# Side-chain changes in a minibinder against type-4 uracil-DNA glycosylase

The target was type-4 uracil-DNA glycosylase, with the sequence: MNAAKPKVSIMMIGEQPGDREDKEGRPFVGPAGQLLDQCLEEAGIDRRDVYVTNTVKHFKWEPRGKLRIHKKPNMKEIHACRPWLEAELETVKPTLIVCLGAVASHSLLGSNLKITKVHGKVQQVEGLPPIIATLHPSAILRAHTDEDRHRQRHTLIDDLSRAAKFLSQ

The starting design was a 79-residue minibinder: SYTPKKVFKMLIKEIRKELDAGEFDAYVGYMASQFRMLFDVLEARLKENPEEYAENEKLIKEVRELLEELERKVKEAQQ

A model of the two together, with the target as the first chain:
């Protein structure tokens, strides 16, 4: 009997926990995580092969009535969390990294990266596994029109499908 | 470089920090689940190499005990 689980193939790195994730103490449990799960399934990626984490470990927010409104992390917060992310990378040793959104992408690929030009394309960085940058699910949920949301959802699925194809080679 | 010993020591330090602070809110719950995921991956990797596991056995036991205590505290606070 094989007591070991299959090794993790993909490490997905988001920006920070969302409001629901912060309240429930687990990554990607809210609407963005549900969308991500749907897109992974459609791309043929087994969720059990995926290790999910964030660039910053704290949900950054400000109050608006009874609601907590998402606020982007600054560079000081990103740097403070970098050692933890590096420990995760060296421990998990993923075959592929998927950066979800600009914060994660810039953290690993540099601030000059234009996601609209490079998403879905395998990027190489010295000392890191191959990286594919793509849209963050929460940005898709915030799309201005249903048409844009549908288009962006397909972009995420297509990028994840390219990740799956890369892994099968 | 983050060797297994360094990662276990980071975990011990961070778990003790949360236990010492004594506030087991949702943020601490999130951190506990991240500590668990990282620990489980590292332990599974080491179990594949008995000599390496043996070299880290004391740290593994310490992390496991601290993490179980933190998880217990978080669960109690969520009820």
């Amino acid at each position: 009997m094989n007591a070991a689980k299959p090794k993790v193939s993909i490490m997905m790195i988001g920006e920070q926990p969302g409001d629901r994730e912060d309240k429930e103490g687990r990554p990607f449990v809210g609407p963005a995580g549900q969308l991500l799960d749907q897109c992974l399934e459609e791309a043929g990626i087994d969720r059990r092969d995926v290790y999910v984490t964030n660039t910053v470990k704290h949900f950054k927010w400000e109050p608006r009535g009874k609601l907590r409104i998402h606020k982007k992390p600054n560079m000081k917060e990103i740097h403070a969390c970098r050692p933890w992310l590096e420990a995760e990378l060296e421990t998990v040793k993923p075959t592929l990294i998927v950066c979800l959104g600009a914060v994660a992408s810039h953290s690993l690929l540099g601030s000059n990266l234009k996601i609209t030009k490079v998403h879905g394309k395998v990027q190489q960085v010295e000392g890191l596994p191959p990286i594919i940058a793509t849209l963050h699910p929460s940005a898709i949920l915030r799309a201005h029109t249903d048409e844009d949301r549908h288009r962006q959802r397909h972009t995420l699925i297509d990028d994840l499908s390219r990740a799956a194809k890369f892994l099968s080679q | 470089s983050y060797t297994p010993k360094k990662v276990f020591k980071m975990l011990i330090k961070e778990i003790r920090k949360e236990l010492d602070a004594g506030e087991f809110d949702a943020y601490v719950g999130y951190m506990a689940s991240q500590f668990r995921m990282l620990f489980d991956v590292l332990e599974a990797r080491l179990k594949e190499n008995p000599e390496e596991y043996a070299e880290n056995e004391k740290l593994i036991k310490e992390v496991r005990e601290l993490l179980e205590e933190l998880e217990r505290k978080v669960k109690e606070a969520q009820q």

The site comprised a target helix bearing W84, A87, E88 and T91, a strand running from V50 to N54, and loops around G25 and H58. The binder's second helix crossed all three, placing Y27 and Y30 at the loops, Q34 and M37 at the strand, and F35, L38 and L42 on the helix. Binder Y2, in the N-terminal loop, and M10 and L11, in the first helix, also met the target helix.

All structures and shifts in binding were computed, and none was confirmed by experiment. Each trial was made from, and compared with, the best design up to that point, called the template.

## The target strand and helix

In the first trial, the G29H/Q34E variant looked like a worse binder than the template in the predictions. Binder G29 had only grazed target G25, whereas histidine rested against E24 and G25. Glutamate at binder position 34 kept the hydrogen bond to target T53 but brought a negative charge near target E88, and binder Y30 lost its backbone hydrogen bond with target G25. Charge repulsion was a plausible cause, although the two changes were not separated.

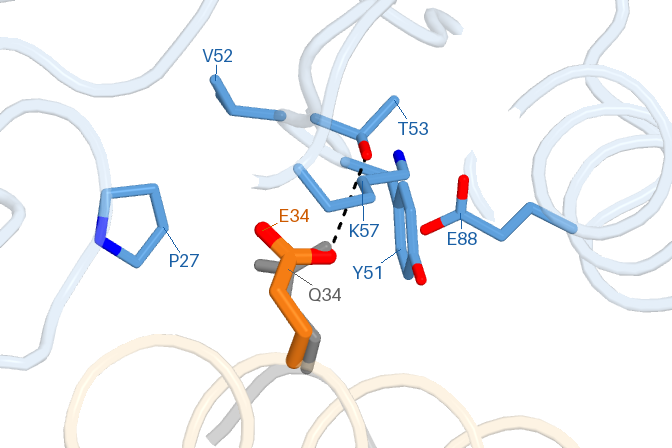
Q34E, with the old side chain in gray, the new one in orange, and target residues including T53 and E88 in blue. Only one of the repeated predictions is pictured each time, with dashes for its possible hydrogen bonds; the text goes by what most predictions agree on, which may be fewer bonds.

Predicted binding deteriorated after Y2R/S33L. Binder Y2 had lain across target P83, E86, A87 and E90, with hydrogen bonds to P83 and E90. Arginine found no lasting contact, despite the glutamates on that surface. In the second helix, leucine at position 33 settled against target R26 and P27, which serine had scarcely reached. The loss of the tyrosine's broad footprint probably outweighed this addition.

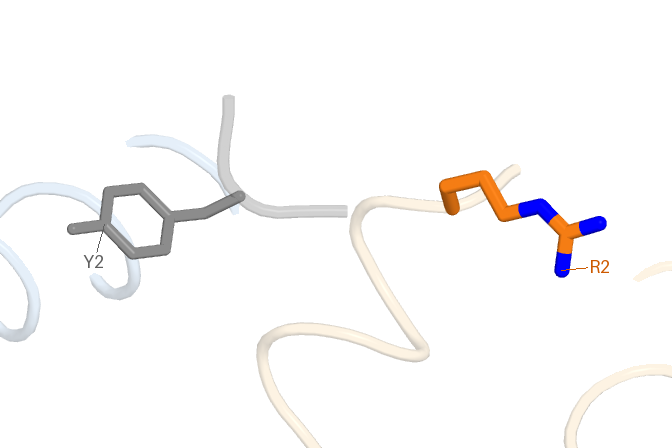
Y2R, with the old binder superimposed on the new pose and no target residue near enough to draw.

With L38N, the binder was predicted to grip the target far worse. Binder L38 had nestled among target W84, E88 and T91, and the variant could not be placed reliably on the target. Asparagine is close to leucine in size, but its amide is costly to bury without hydrogen-bond partners, so this single change suggested a need for a nonpolar side chain.

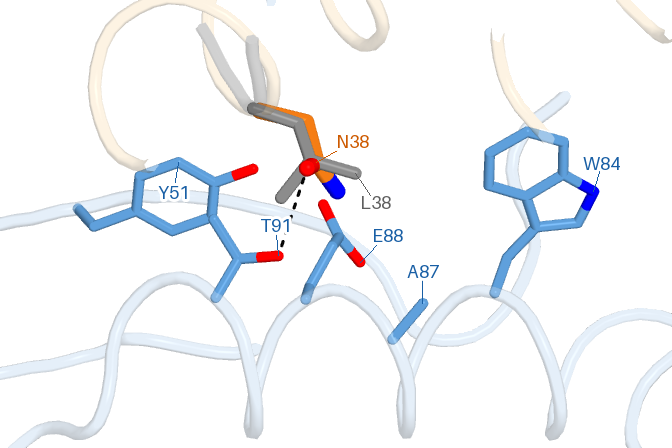
L38N beside target Y51, W84, A87, E88 and T91.

Y2E/E14D gave a worse predicted binder. Glutamate, like arginine, kept none of binder Y2's contacts with the target helix, while binder residue 14, in the first helix, only brushed target W84 in either form. Since both charges had now given up the same contacts, the missing aromatic ring seemed a likelier explanation than the sign of the charge.

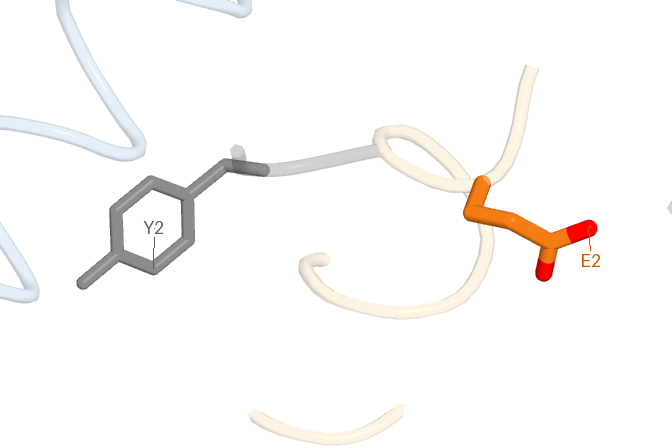
Y2E, with the old binder overlaid on the new pose and no target residue within drawing distance.

When changed by M10A/F35R, the binder was expected to bind far less strongly. Binder M10 had contacted target W84 and A87, and binder F35 had also leaned on W84. No dependable bound arrangement emerged for the variant. Removing two hydrophobic partners of one tryptophan may have been too much, but the share of each change was unknown.

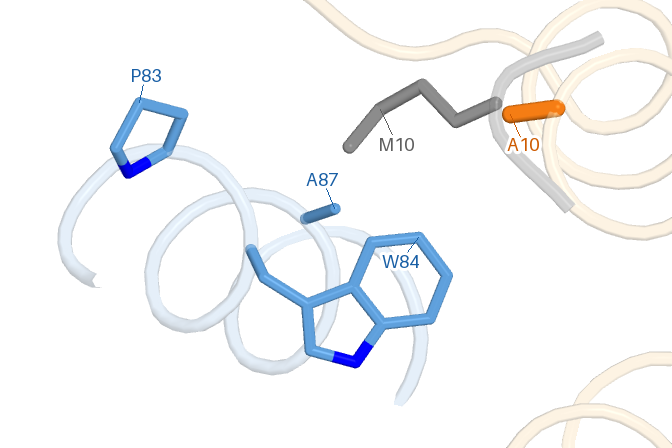
M10A beside target P83, W84 and A87.

The M10Q/L38F variant was modelled as a worse binder than the template. Glutamine stayed against target W84 but no longer reached A87. Phenylalanine retained the leucine's three partners and added target A87, while binder E14 came into contact with target W84. Added contacts therefore did not ensure a better result; the ring may have fitted awkwardly, or the polar glutamine may have covered the tryptophan less well.

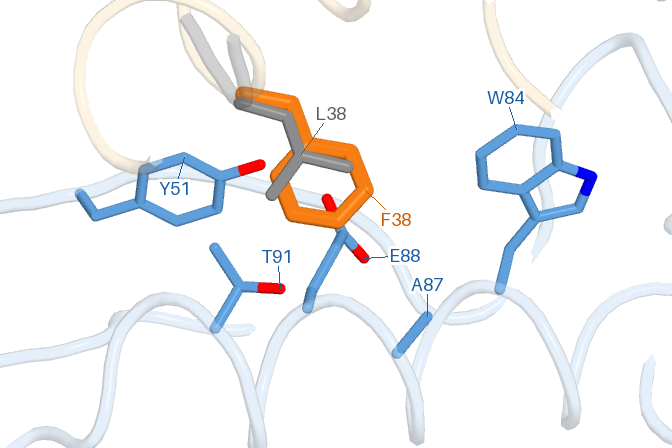
L38F among target Y51, W84, A87, E88 and T91.

Computed binding remained comparable after M37E, and the starting design stayed the template. Glutamate lay against target Y51 as methionine had, presumably through its methylene groups. Binder position 37 thus appeared to tolerate a polar end group.

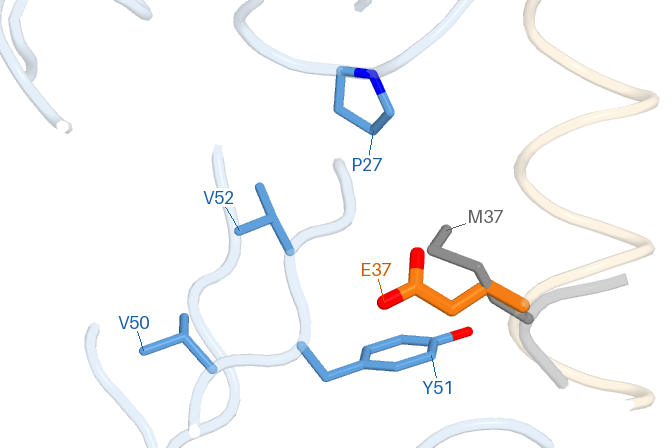
M37E beside target P27, V50, Y51 and V52.

## The target loop around G25

With L11M/A26G, the binder was predicted to grip the target better, and this variant became the template. Methionine preserved the leucine's contact with target W84. At the start of the binder's second helix, A26 had pressed on target K23, whereas glycine only skimmed D22, K23 and G25. Elsewhere, binder D40 gained a salt bridge to target K5, binder Y2 lost its hydrogen bond to target P83, and binder M10 left target A87. A flexible methionine or a smaller residue at the loop may have let the binder resettle, but neither was tested alone.

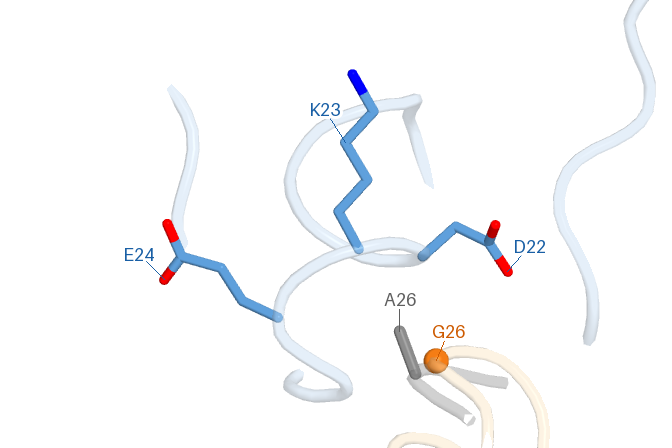
A26G beside target D22, K23 and E24.

Y30F/S33Y brought no appreciable change in predicted binding and was not kept. Phenylalanine preserved the ring's contacts with target P17, G25, R26, P27 and K57, but the hydrogen bonds to target N54 and the G25 backbone disappeared. Tyrosine at binder position 33 reached target P27 as well as R26, while binder D40 and V41 parted from target K5 and Y51, respectively. Either the lost interactions mattered little or the new tyrosine compensated for them.

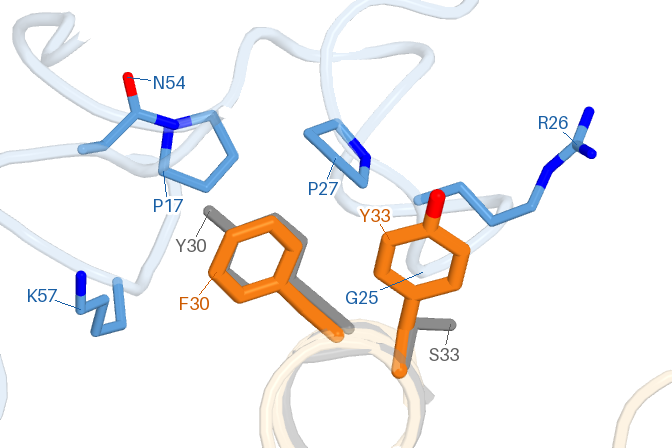
Y30F/S33Y with target P17, G25, R26, P27, N54 and K57.

When changed by Y30F/L38P, the binder was expected to bind far less strongly, and its position on the target became uncertain. Because Y30F had been tolerated in the previous pairing, suspicion fell on the proline. It removed the leucine's fit against target W84, E88 and T91 and, lacking a backbone amide hydrogen, could have distorted the binder's second helix.

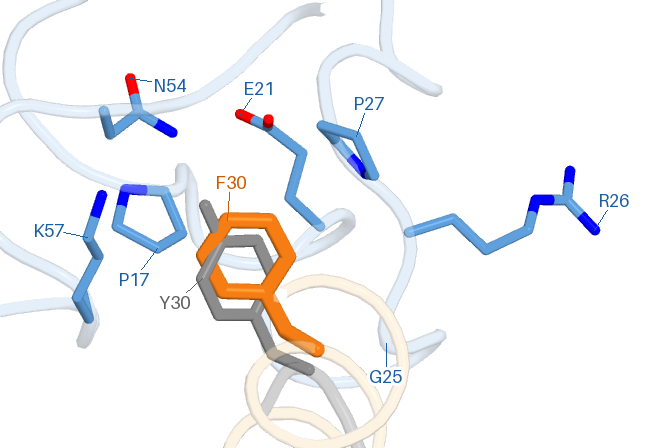
Y30F with target residues including P17, G25, P27 and N54.

## The target strand and the binder's first helix

The M31Q/M37Q variant looked like a better binder in the predictions and replaced the template. Binder residue 31 had no persistent target contact before or after. Binder M37 had by now only lightly touched target P27, Y51 and V52, whereas glutamine lay on Y51 and hydrogen-bonded to the V52 backbone. Binder Y27 also gained backbone hydrogen bonds to target D22, although the salt bridge from binder D40 to target K5 was lost. An amide suits an exposed strand backbone, making position 37 the likelier, though unproven, source of the gain.

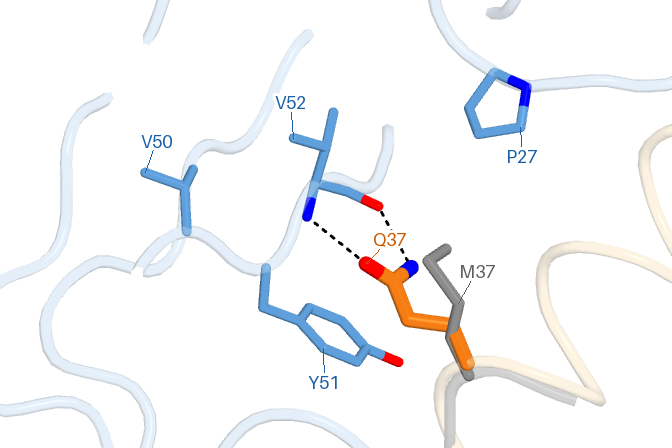
M37Q beside target P27, V50, Y51 and V52.

Predicted binding improved after F8L, which was carried forward. Neither side chain at this first-helix position made sustained contact with the target, and the only other difference was the loss of a hydrogen bond from binder S33 to the target G25 backbone. The contacts did not explain the improvement.

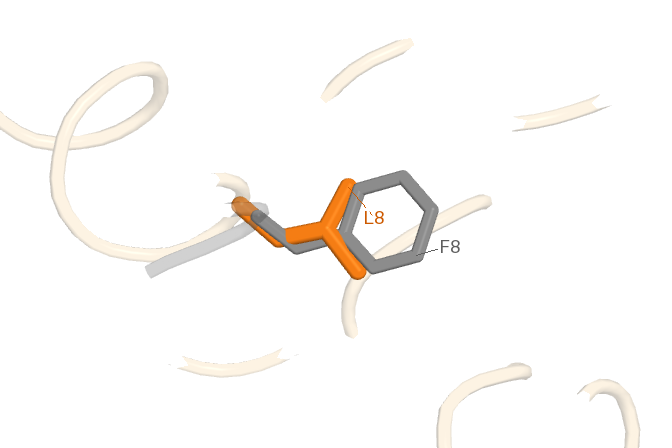
F8L, with no target residue close enough to be shown.

## Along the binder's second helix and its adjoining loop

With Y27E/F35K, the binder was predicted to grip the target about as well as before, so the template was retained. Binder Y27 had rested on target P17, F59 and K60. Glutamate instead contacted target H58 and made backbone hydrogen bonds to target D22, while sitting near that residue's like charge. Binder Q34 lost its hydrogen bond to the target V52 backbone. Lysine at binder position 35 still lay against target W84, suggesting that its aliphatic stem could stand in for the ring in this setting.

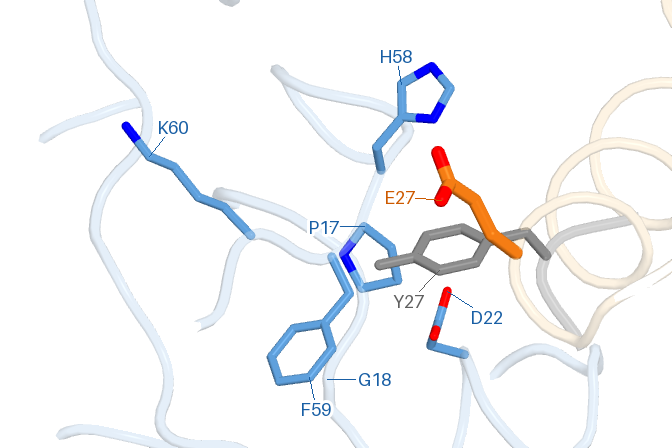
Y27E with target residues including P17, D22, H58, F59 and K60.

Q37N/L38I gave a far worse predicted binder. The shorter asparagine still touched target Y51 but lost the hydrogen bond to the V52 backbone. Binder Q34 also lost its bond to that backbone, and binder V41 left target Y51. Isoleucine kept the leucine's partners, target W84, E88 and T91, although its β-branched shape is less favorable in a helix. Reduced reach at position 37, altered shape at 38, or both could have loosened the hold on the strand.

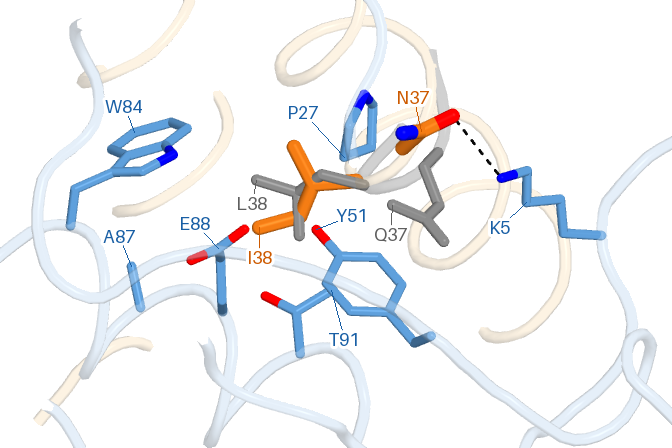
Q37N/L38I with target residues including Y51, W84, E88 and T91.

When changed by Y27H/Q31M, the binder was expected to bind about as strongly, and the template again stood. Histidine exchanged the tyrosine's contacts with target P17, F59 and K60 for contact with H58 and a backbone hydrogen bond to D22. The restored methionine at binder position 31 found no stable partner, where glutamine had merely grazed target H58. This was consistent with M31Q having contributed little earlier, though it did not isolate that change.

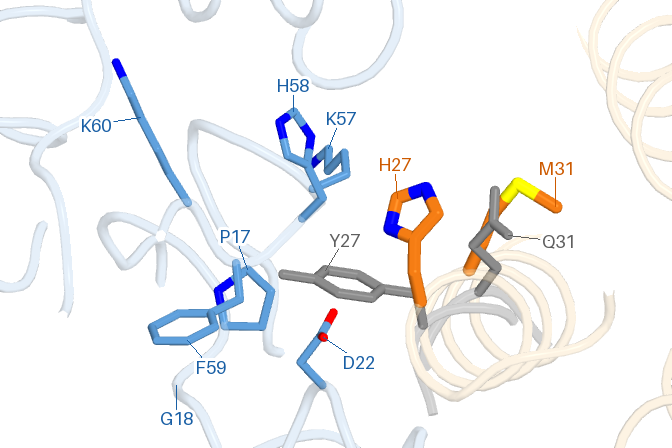
Y27H/Q31M with target residues including P17, D22, H58, F59 and K60.

The E23G/E48Q variant was modelled as neither better nor worse than the template and was not adopted. In the binder's loop, E23 had hardly reached target K60. After the change, the backbones of binder G22 and G23 hydrogen-bonded to target R68, binder E18 formed a salt bridge with that arginine, and binder A21 met target W61. At the far end of the second helix, glutamine gave up binder E48's contact with target K5. Gains at one edge may have been offset by this loss or by greater loop flexibility.

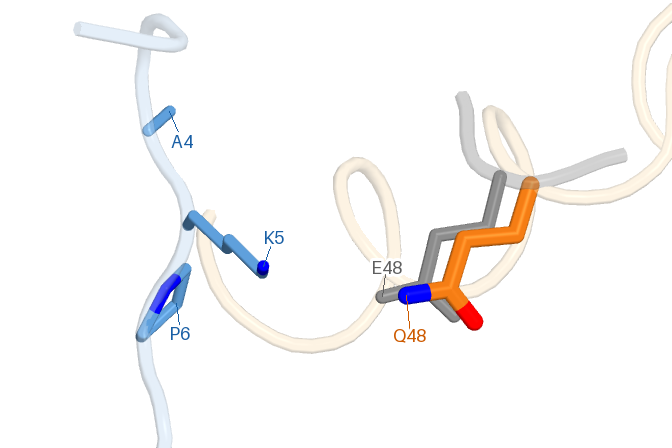
E48Q beside target A4, K5 and P6.

## The interface as a whole

The best design carried F8L/L11M/A26G/M31Q/M37Q. It was predicted to be a far better binder than the starting design, and its interface was modelled with confidence.

Its sequence was: SYTPKKVLKMMIKEIRKELDAGEFDGYVGYQASQFRQLFDVLEARLKENPEEYAENEKLIKEVRELLEELERKVKEAQQ

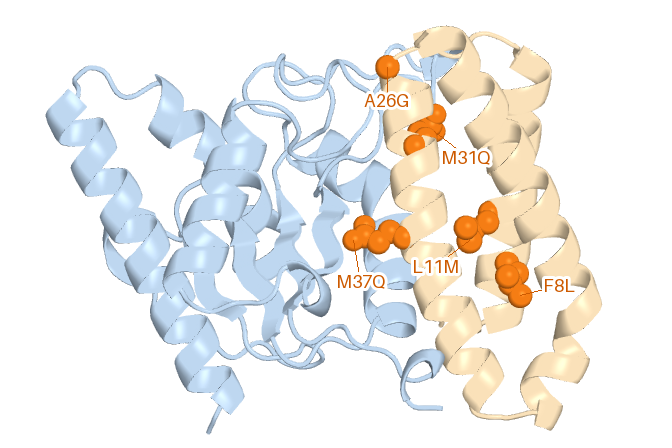
The whole final complex, with the target in pale blue, the binder in pale orange, and side chains that differ from the start as orange spheres.

On the target helix, the predictions favored leucine at binder position 38, against target W84, E88 and T91, and tyrosine at position 2, across target P83, E86, A87 and E90. They also favored side chains with ample nonpolar surface around target W84, supplied by binder M10, M11 and F35, although lysine at 35 was tolerated in one pairing. On the strand, the preferred design had glutamines at binder positions 34 and 37, neutral and long enough to hydrogen-bond to the target V52 backbone. At the loops it kept an aromatic ring at position 30 and glycine at 26, while position 27 accepted varied side chains. Leucine was preferred at position 8 for reasons the contacts left open.

The predictions argued most directly against asparagine at binder position 38, and every variant with proline, phenylalanine or isoleucine there also fared worse. On the evidence of paired changes, they further disfavored a charged residue at position 2, an acid at 34 near target E88, a shortened amide at 37, and the joint removal of the hydrophobic side chains at 10 and 35.